# Fitting a nanobody to the helical face of a histidine kinase domain

A helical surface that mixes exposed leucine and phenylalanine with polar and charged side chains poses an awkward chemical problem: a binder has to cover the greasy parts without stranding the polar groups between them. The target here, a signal transduction histidine kinase dimerisation/phosphoacceptor domain-containing protein from Acidobacteriaceae, offered such a surface. Every structure and binding outcome below was computed, not measured.

Target sequence: MTEPTKVQPIPSAQALHLRQLSHDLSNALEVILQTSFLLGTIELDENGRQWRQMLDQGVQQATNINRELRDYVRSQSENAAV

Starting nanobody: QVQLVETGGGLVQPGGSLRLSCAASGFTFSNSLMGWARQVPGKGLEWVSYIVSLGDSLYQSSVKGRFTISRDNAKSTVYLQMNSLKPEDTAVYYCARYSVSLEDGKTVAEADYWGQGTQVTVSS

The predicted pose of the binder on its target:
């Protein structure tokens, strides 16, 4: 049998675990954003401002990927519930 | 559901002290950005202090050195110790939970839940 490349439904237990990991990742990203907020309260030189902007861009990318992961898990779950 | 309940307000003489408490429920408190804002009579709402999840804090210049924000994650509670109180500190004090996000590549903090407030009156 050629192994199908199509996605099988994710069982409810695995979907719950993946959703929990995604929530944990969201919490970690929140801590990073809070730290970036603190950096914005001090005077940074040109490199510091650039590096903070790069940090924020990376967090935004990670946040977007995590949202896509959560949506994918939801769309592929056996019961389609949260 | 998210609830924030402030206590500890009251009438105090100038130079006195008060400790405000904010009991939080309905969310993961230990990861949250929390803070205090106040509504001064005849003026708008102004921020007082923030405390990030890891415990560092930021203060408005008019209260720095006199007020201390703290948190007890085991009790899901934020505190505001107010020392050397002045008549201009008279206000309704609100506890808030803040959401931090990126808008146009900039970190922004916005209050998404507020308590009902507690009155602090500093008067002879």
């Amino acid at each position: 049998m050629t192994e199908p490349t199509k996605v099988q439904p994710i069982p409810s237990a695995q979907a719950l675990h993946l959703r929990q990991l995604s929530h944990d990742l969201s919490n970690a990203l929140e801590v990073i954003l809070q730290t970036s907020f603190l950096l914005g309260t001090i005077e940074l030189d040109e490199n510091g401002r650039q590096w903070r902007q790069m940090l924020d861009q990376g967090v935004q990318q990670a946040t977007n990927i995590n949202r896509e992961l959560r949506d994918y898990v939801r769309s592929q779950s056996e019961n389609a519930a949260v | 559901q998210v609830q924030l309940v402030e206590t500890g307000g009251g009438l105090v003489q100038p130079g006195g002290s008060l400790r405000l408490s904010c009991a939080a429920s309905g969310f993961t408190f230990s990861n949250s950005l929390m803070g205090w804002a106040r509504q001064v009579p005849g003026k708008g709402l102004e921020w007082v202090s923030y405390i990030v999840s890891l415990g560092d804090s930021l203060y408005q210049s008019s209260v720095k050195g006199r007020f201390t924000i703290s948190r007890d994650n085991a009790k899901s509670t934020v505190y505001l110790q107010m020392n050397s109180l002045k008549p201009e500190d008279t206000a309704v004090y609100y506890c808030a939970r803040y959401s931090v996000s990126l808008e146009d590549g900039k970190t922004v903090a916005e209050a998404d839940y507020w308590g009902q407030g507690t009155q602090v009156t500093v008067s002879s």

Numbering is sequential along each chain and follows no antibody scheme. Residues belong to the nanobody unless marked as the target's. Each trial was made on, and compared with, the best design so far, called the template.

## The surface around target Q34 and F37

Trial 1 changed V to T at position 52 in CDR2. The starting design could not be placed reliably, so the valine's contacts were unknown. The mutation was predicted to be beneficial and was carried forward. T52 lay against target Q34 and L38. Threonine has roughly valine's shape, and its hydroxyl may have better suited this partly polar spot.

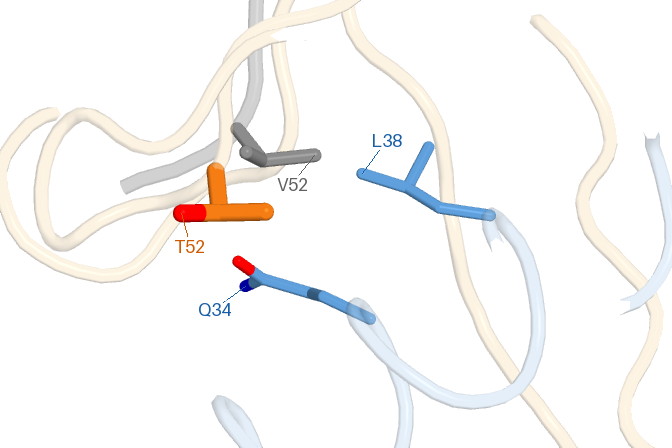
V to T at position 52 beside target Q34 and L38, with the old side chain gray, the new one orange and target residues blue. In every panel, a dashed line is a polar contact in that particular model; the description keeps to bonds found in a majority of the models.

Trial 2 combined L to W at position 33 in CDR1 with T to V at position 52. L33 had touched target Q34 and F37, and T52 target Q34 and L38. The pair was predicted to be strongly deleterious. No reliable binding arrangement remained, which could have reflected the added bulk, the lost hydroxyl or both.

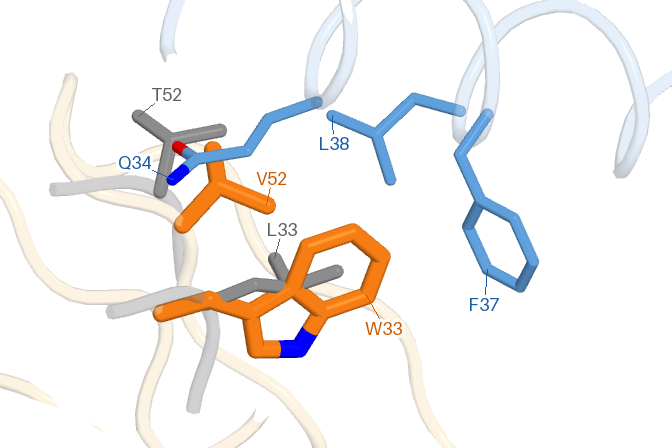
L to W at position 33 and T to V at position 52, with target Q34, F37 and L38.

Trial 3 changed A to M at position 109 in CDR3, where alanine rested on target F37. This was predicted to be harmful. The nanobody's placement became uncertain, perhaps because a long side chain had no room beside the ring.

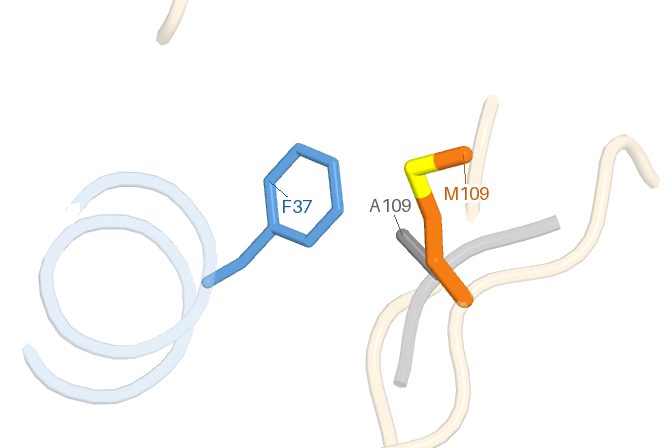
A to M at position 109, with target F37.

## CDR2 and the helix around target L38 and T41

Trial 4 changed L to T at position 58, whose leucine contacted target L38. Predicted to be strongly beneficial, it joined T52 in the template. T58 still met target L38 and also packed against and hydrogen-bonded to target T41. Framework W47 reached target T41 too, while Y50 left target L38 and V100 left target Q34. The shorter, polar side chain probably let this edge settle closer.

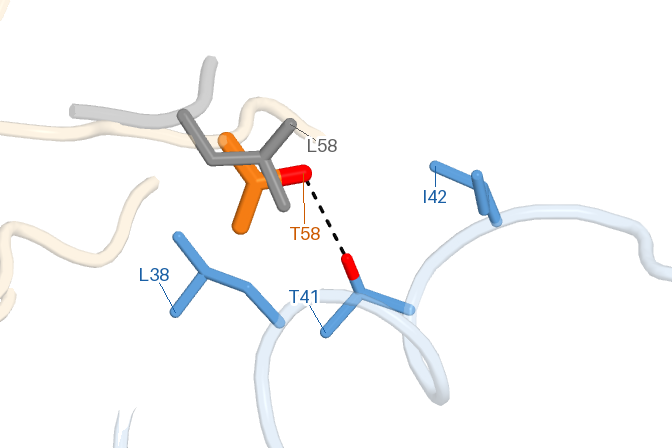
L to T at position 58, with target L38, T41 and I42.

Trial 5 changed Y to F at position 50, removing the hydroxyl from a ring lying against target F37 and T41. The mutation was predicted to be neutral, and the template kept tyrosine. Phenylalanine made the same contacts, suggesting that the hydroxyl contributed little.

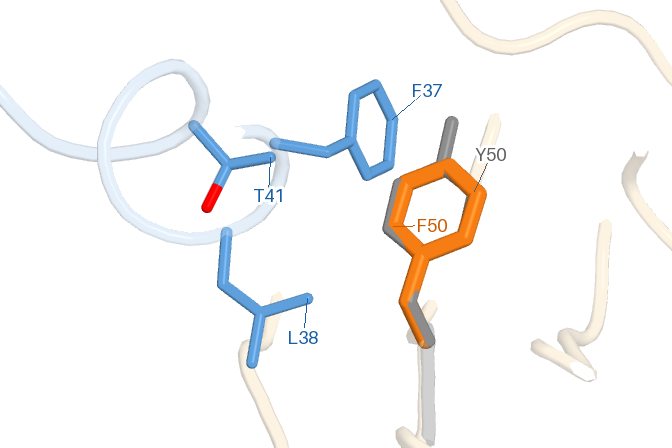
Y to F at position 50, with target F37, L38 and T41.

Trial 6 paired T to L at position 58 with A to V at position 109. T58 had engaged target L38 and T41, and A109 target F37. Together they were predicted to be very harmful. L58 touched target T41 without a hydrogen bond, and V109 stayed on target F37. W47 and Y50 lost target T41, and T107 its bond to target S36, although N31 gained target N27. Undoing trial 4 was a plausible cause, but valine's share could not be separated.

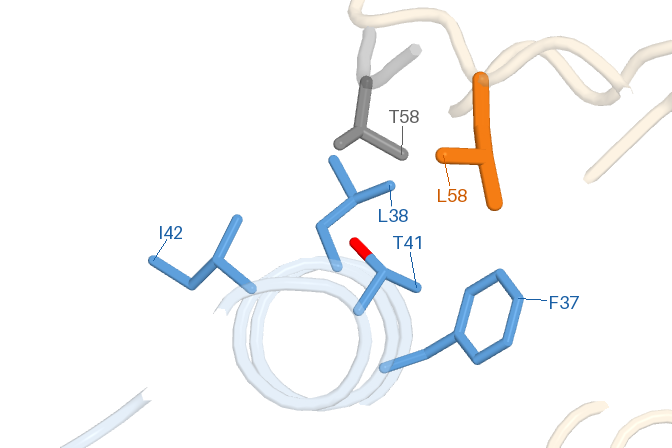
T to L at position 58, with target F37, L38, T41 and I42.

Trial 7 changed T to D at position 52, between target Q34 and L38. It was predicted to be deleterious. Aspartate kept both contacts, but T58 slipped off target L38. A charge beside that leucine was probably harder to bury than a neutral hydroxyl.

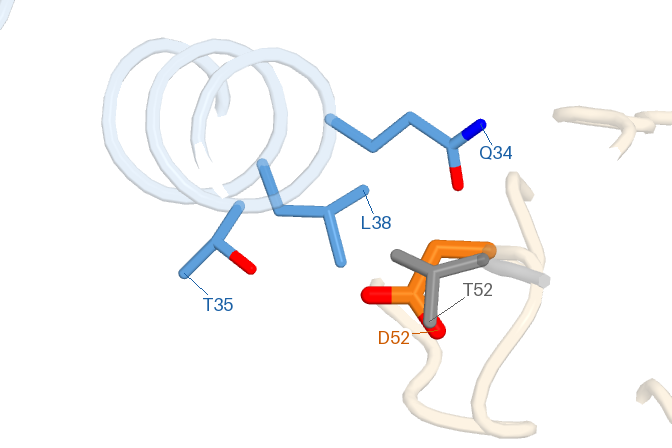
T to D at position 52, with target Q34, T35 and L38.

## Hydrophobic contacts near target L33 and F37

Trial 8 made Y to R at position 50 and L to Y at position 102. Y50 had covered target F37 and T41, while L102 in CDR3 met target L33, D56, V59 and Q60. The combination was predicted to be strongly deleterious. R50 retained only target F37, and Y102 lay on target D56, Q57 and Q60, away from the hydrophobic residues. W47 also lost target T41, and T107 lost target S36. Either mutation could have disrupted the packing.

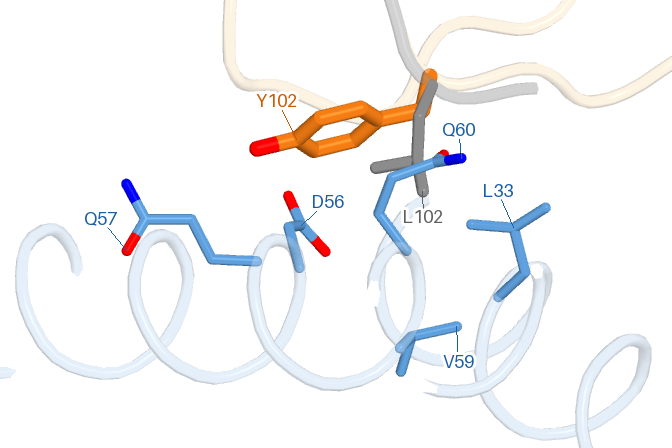
L to Y at position 102, with target L33, D56, Q57, V59 and Q60.

Trial 9 made L to W at position 33 alone, replacing the leucine against target Q34 and F37. This was predicted to be very harmful. The complex could no longer be modelled with confidence, even with T52 present, so the indole was probably too large for this spot.

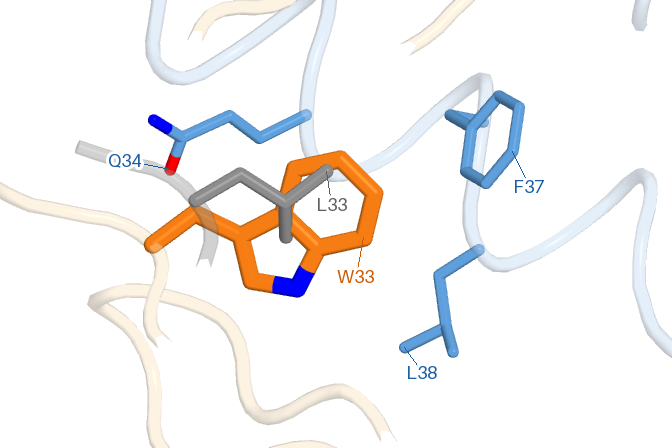
L to W at position 33, with target Q34, F37 and L38.

## The loops along the polar flanks

Trial 10 changed G to Y at position 105, where glycine only grazed target D56. It was predicted to be harmless, but brought no gain and was not retained. Tyrosine reached target Q57 and Q60; the contacts alone did not explain why that added nothing.

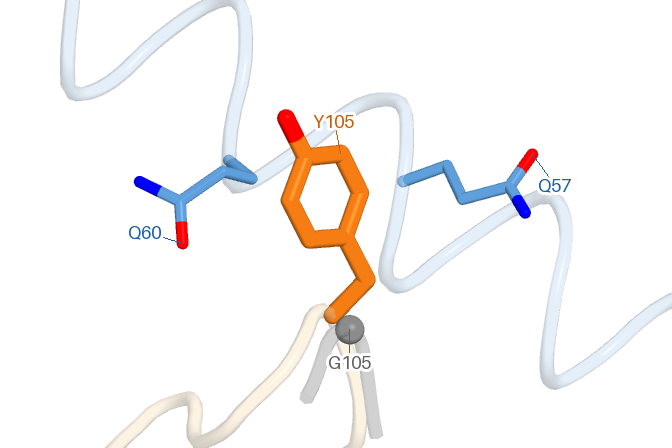
G to Y at position 105, with target Q57 and Q60.

Trial 11 combined S to M at position 53 with T to S at position 107. S53 had hydrogen-bonded to target Q34 through both side chain and backbone. T107 had rested on target L33, S36 and F37 and bonded to target S36 and D56. The pair was predicted to be helpful, and both entered the template.

M53 kept the backbone bond and spread over target E30, V31 and Q34. S107 kept target F37 and the earlier hydrogen bonds, adding side-chain and backbone bonds to target R52, while V100 regained target Q34. Broader packing by methionine, a closer polar fit by serine, or both may have been responsible.

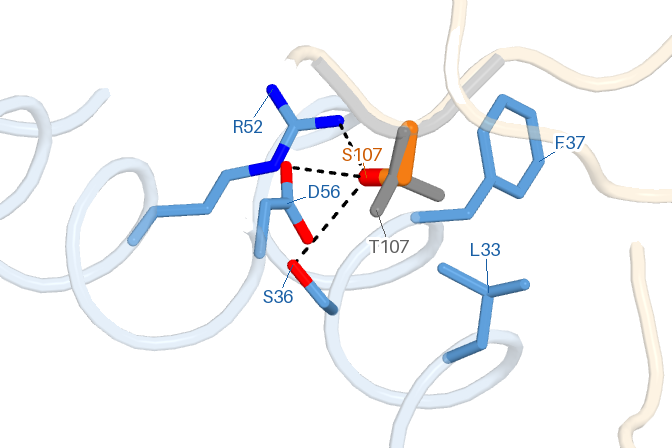
T to S at position 107, with target L33, S36, F37, R52 and D56.

Trial 12 changed S to W at position 107, replacing the serine bonded to target S36, R52 and D56. The mutation was predicted to be deleterious. Tryptophan covered those residues plus target L33 and F37, but hydrogen-bonded only to target D56. V100 shifted from target Q34 to target F37, and L102 lost target Q60. Extra surface apparently could not replace the polar network.

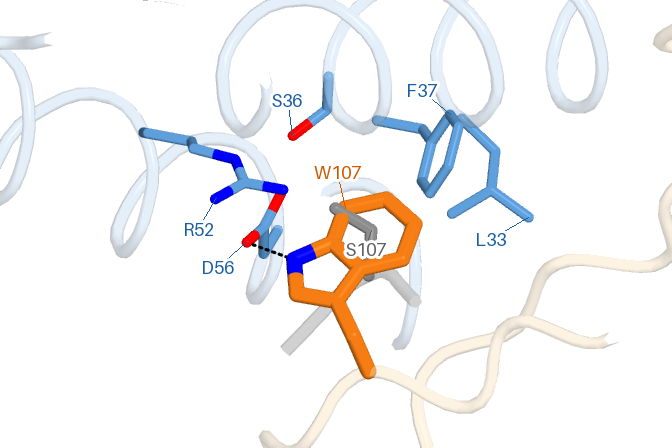
S to W at position 107, with target L33, S36, F37, R52 and D56.

Trial 13 changed V to W at position 100, which sat against target L33 and Q34. It was predicted to be harmful. Tryptophan added target F37 and a hydrogen bond to target E30, but L102 lost target L33 and D56, and S107 its bond to target S36. The large ring seemed to gain contacts at the expense of its own loop.

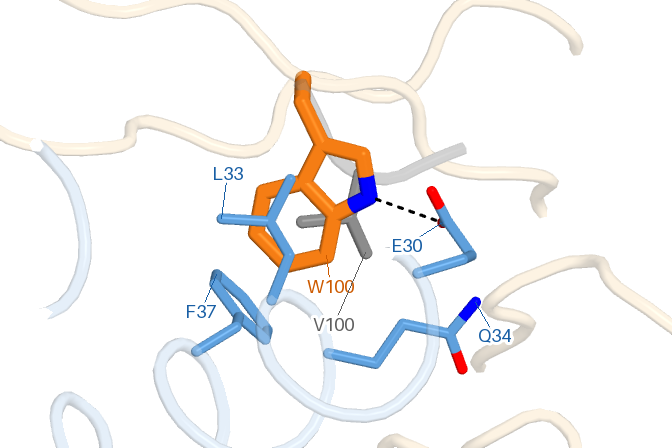
V to W at position 100, with target E30, L33, Q34 and F37.

Trial 14 changed K to Y at position 106, where lysine lightly brushed target R52 and D56. Predicted to be neutral, it left the template unchanged. Tyrosine packed against and hydrogen-bonded to target Q53, perhaps too peripherally to matter.

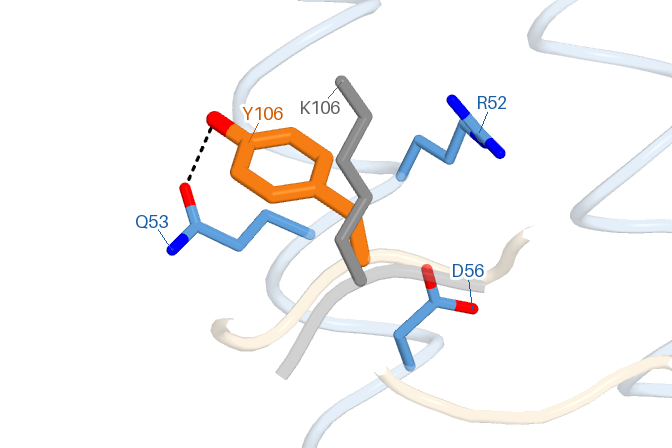
K to Y at position 106, with target R52, Q53 and D56.

## The hydrophobic patch and its CDR3 border

Trial 15 joined L to W at position 33 with L to H at position 102. L33 had contacted target Q34 and F37, and L102 target L33, D56 and Q60. The pair was predicted to be strongly deleterious, with no dependable placement. Tryptophan alone had done as much in trial 9, so this revealed little about histidine.

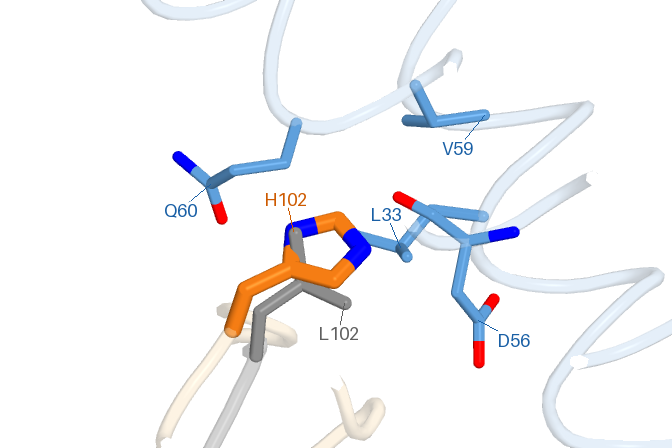
L to H at position 102, with target L33, D56, V59 and Q60.

Trial 16 changed L to I at position 33, moving the branch point of the side chain against target Q34 and F37. This was predicted to be harmful. Isoleucine held only target Q34, and S107 also lost target F37, though V100 picked it up. Shape appeared to matter here as well as size.

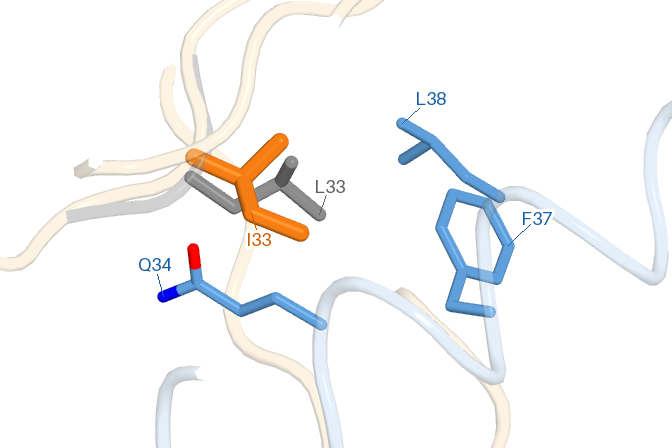
L to I at position 33, with target Q34, F37 and L38.

Trial 17 changed Y to I at position 50, whose ring spanned target F37 and T41. The mutation was predicted to be deleterious. Isoleucine reached only target F37, while V100 lost target Q34 and S107 lost target F37. Given the tolerance for phenylalanine, an aromatic ring's reach was probably what counted.

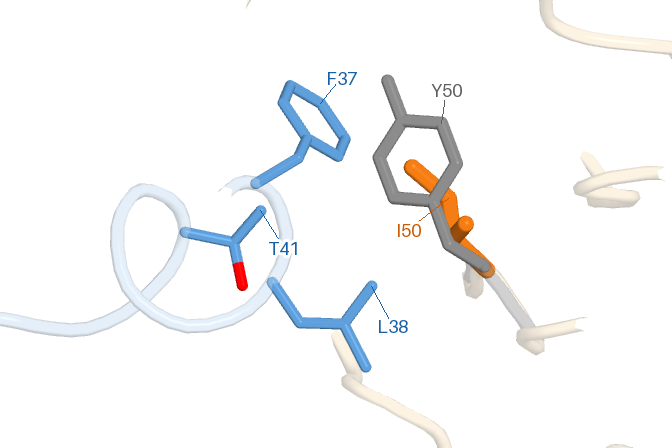
Y to I at position 50, with target F37, L38 and T41.

Trial 18 combined L to K at position 102 with G to N at position 105. L102 had met target L33, D56 and Q60, and glycine had scarcely reached target D56. Together they were predicted to be harmful. K102 kept target L33 and Q60, N105 touched target Q53 and Q57, and S107 gained a hydrogen bond to the backbone of target F37. Charge beside target L33 was a plausible cost, since position 105 had tolerated tyrosine, but neither mutation was tested alone.

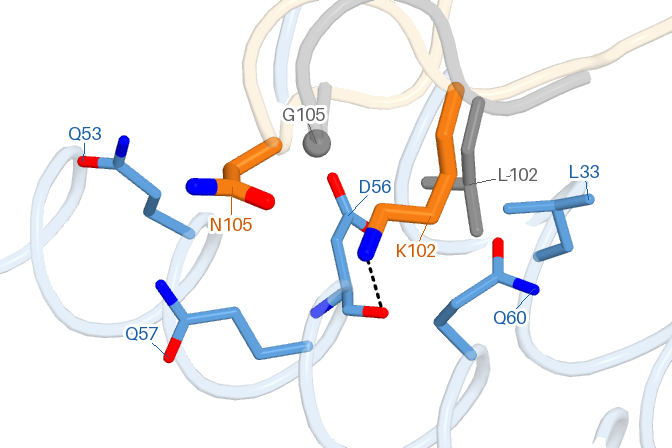
L to K at position 102 and G to N at position 105, with target L33, Q53, D56, Q57 and Q60.

## The whole interface

The best design came from trial 11 and carried T52, M53, T58 and S107. Together these mutations were predicted to be strongly beneficial relative to the start, although confidence in the modelled interface was only moderate.

Final sequence: QVQLVETGGGLVQPGGSLRLSCAASGFTFSNSLMGWARQVPGKGLEWVSYITMLGDSTYQSSVKGRFTISRDNAKSTVYLQMNSLKPEDTAVYYCARYSVSLEDGKSVAEADYWGQGTQVTVSS

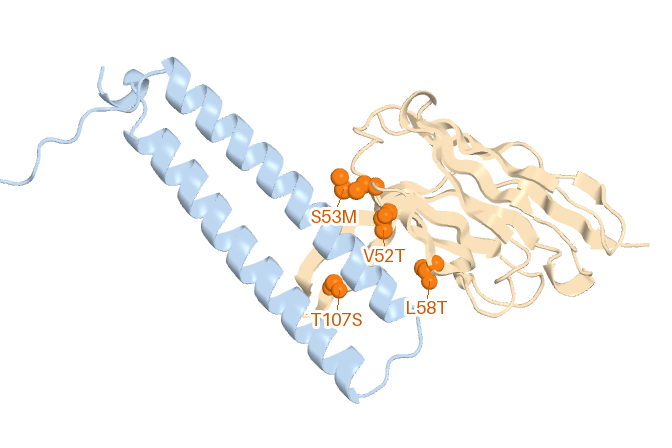
The final complex, with the target pale blue, the nanobody pale orange and side chains that differ from the start as orange spheres.

The predictions favored a close fit around target F37: leucine at position 33, an aromatic ring at 50 and a small alanine at 109. Around that center they favored small hydroxyl-bearing residues, with T52 beside target Q34 and L38, T58 bonded to target T41, and S107 bonded to target S36, R52 and D56. The gain with S107 was seen only alongside M53, which extended packing to target E30 and V31. Aliphatic V100 and L102 covered target L33, although position 102 was never varied alone.

The predictions argued against tryptophan at 33, 100 or 107, methionine at 109, isoleucine at 33 or 50, valine or aspartate at 52, and leucine at 58. Tyrosine at 105 or 106 added contacts without benefit. Overall, they favored side chains that fitted the hydrophobic patch and paired with its polar neighbors over ones that simply covered more surface.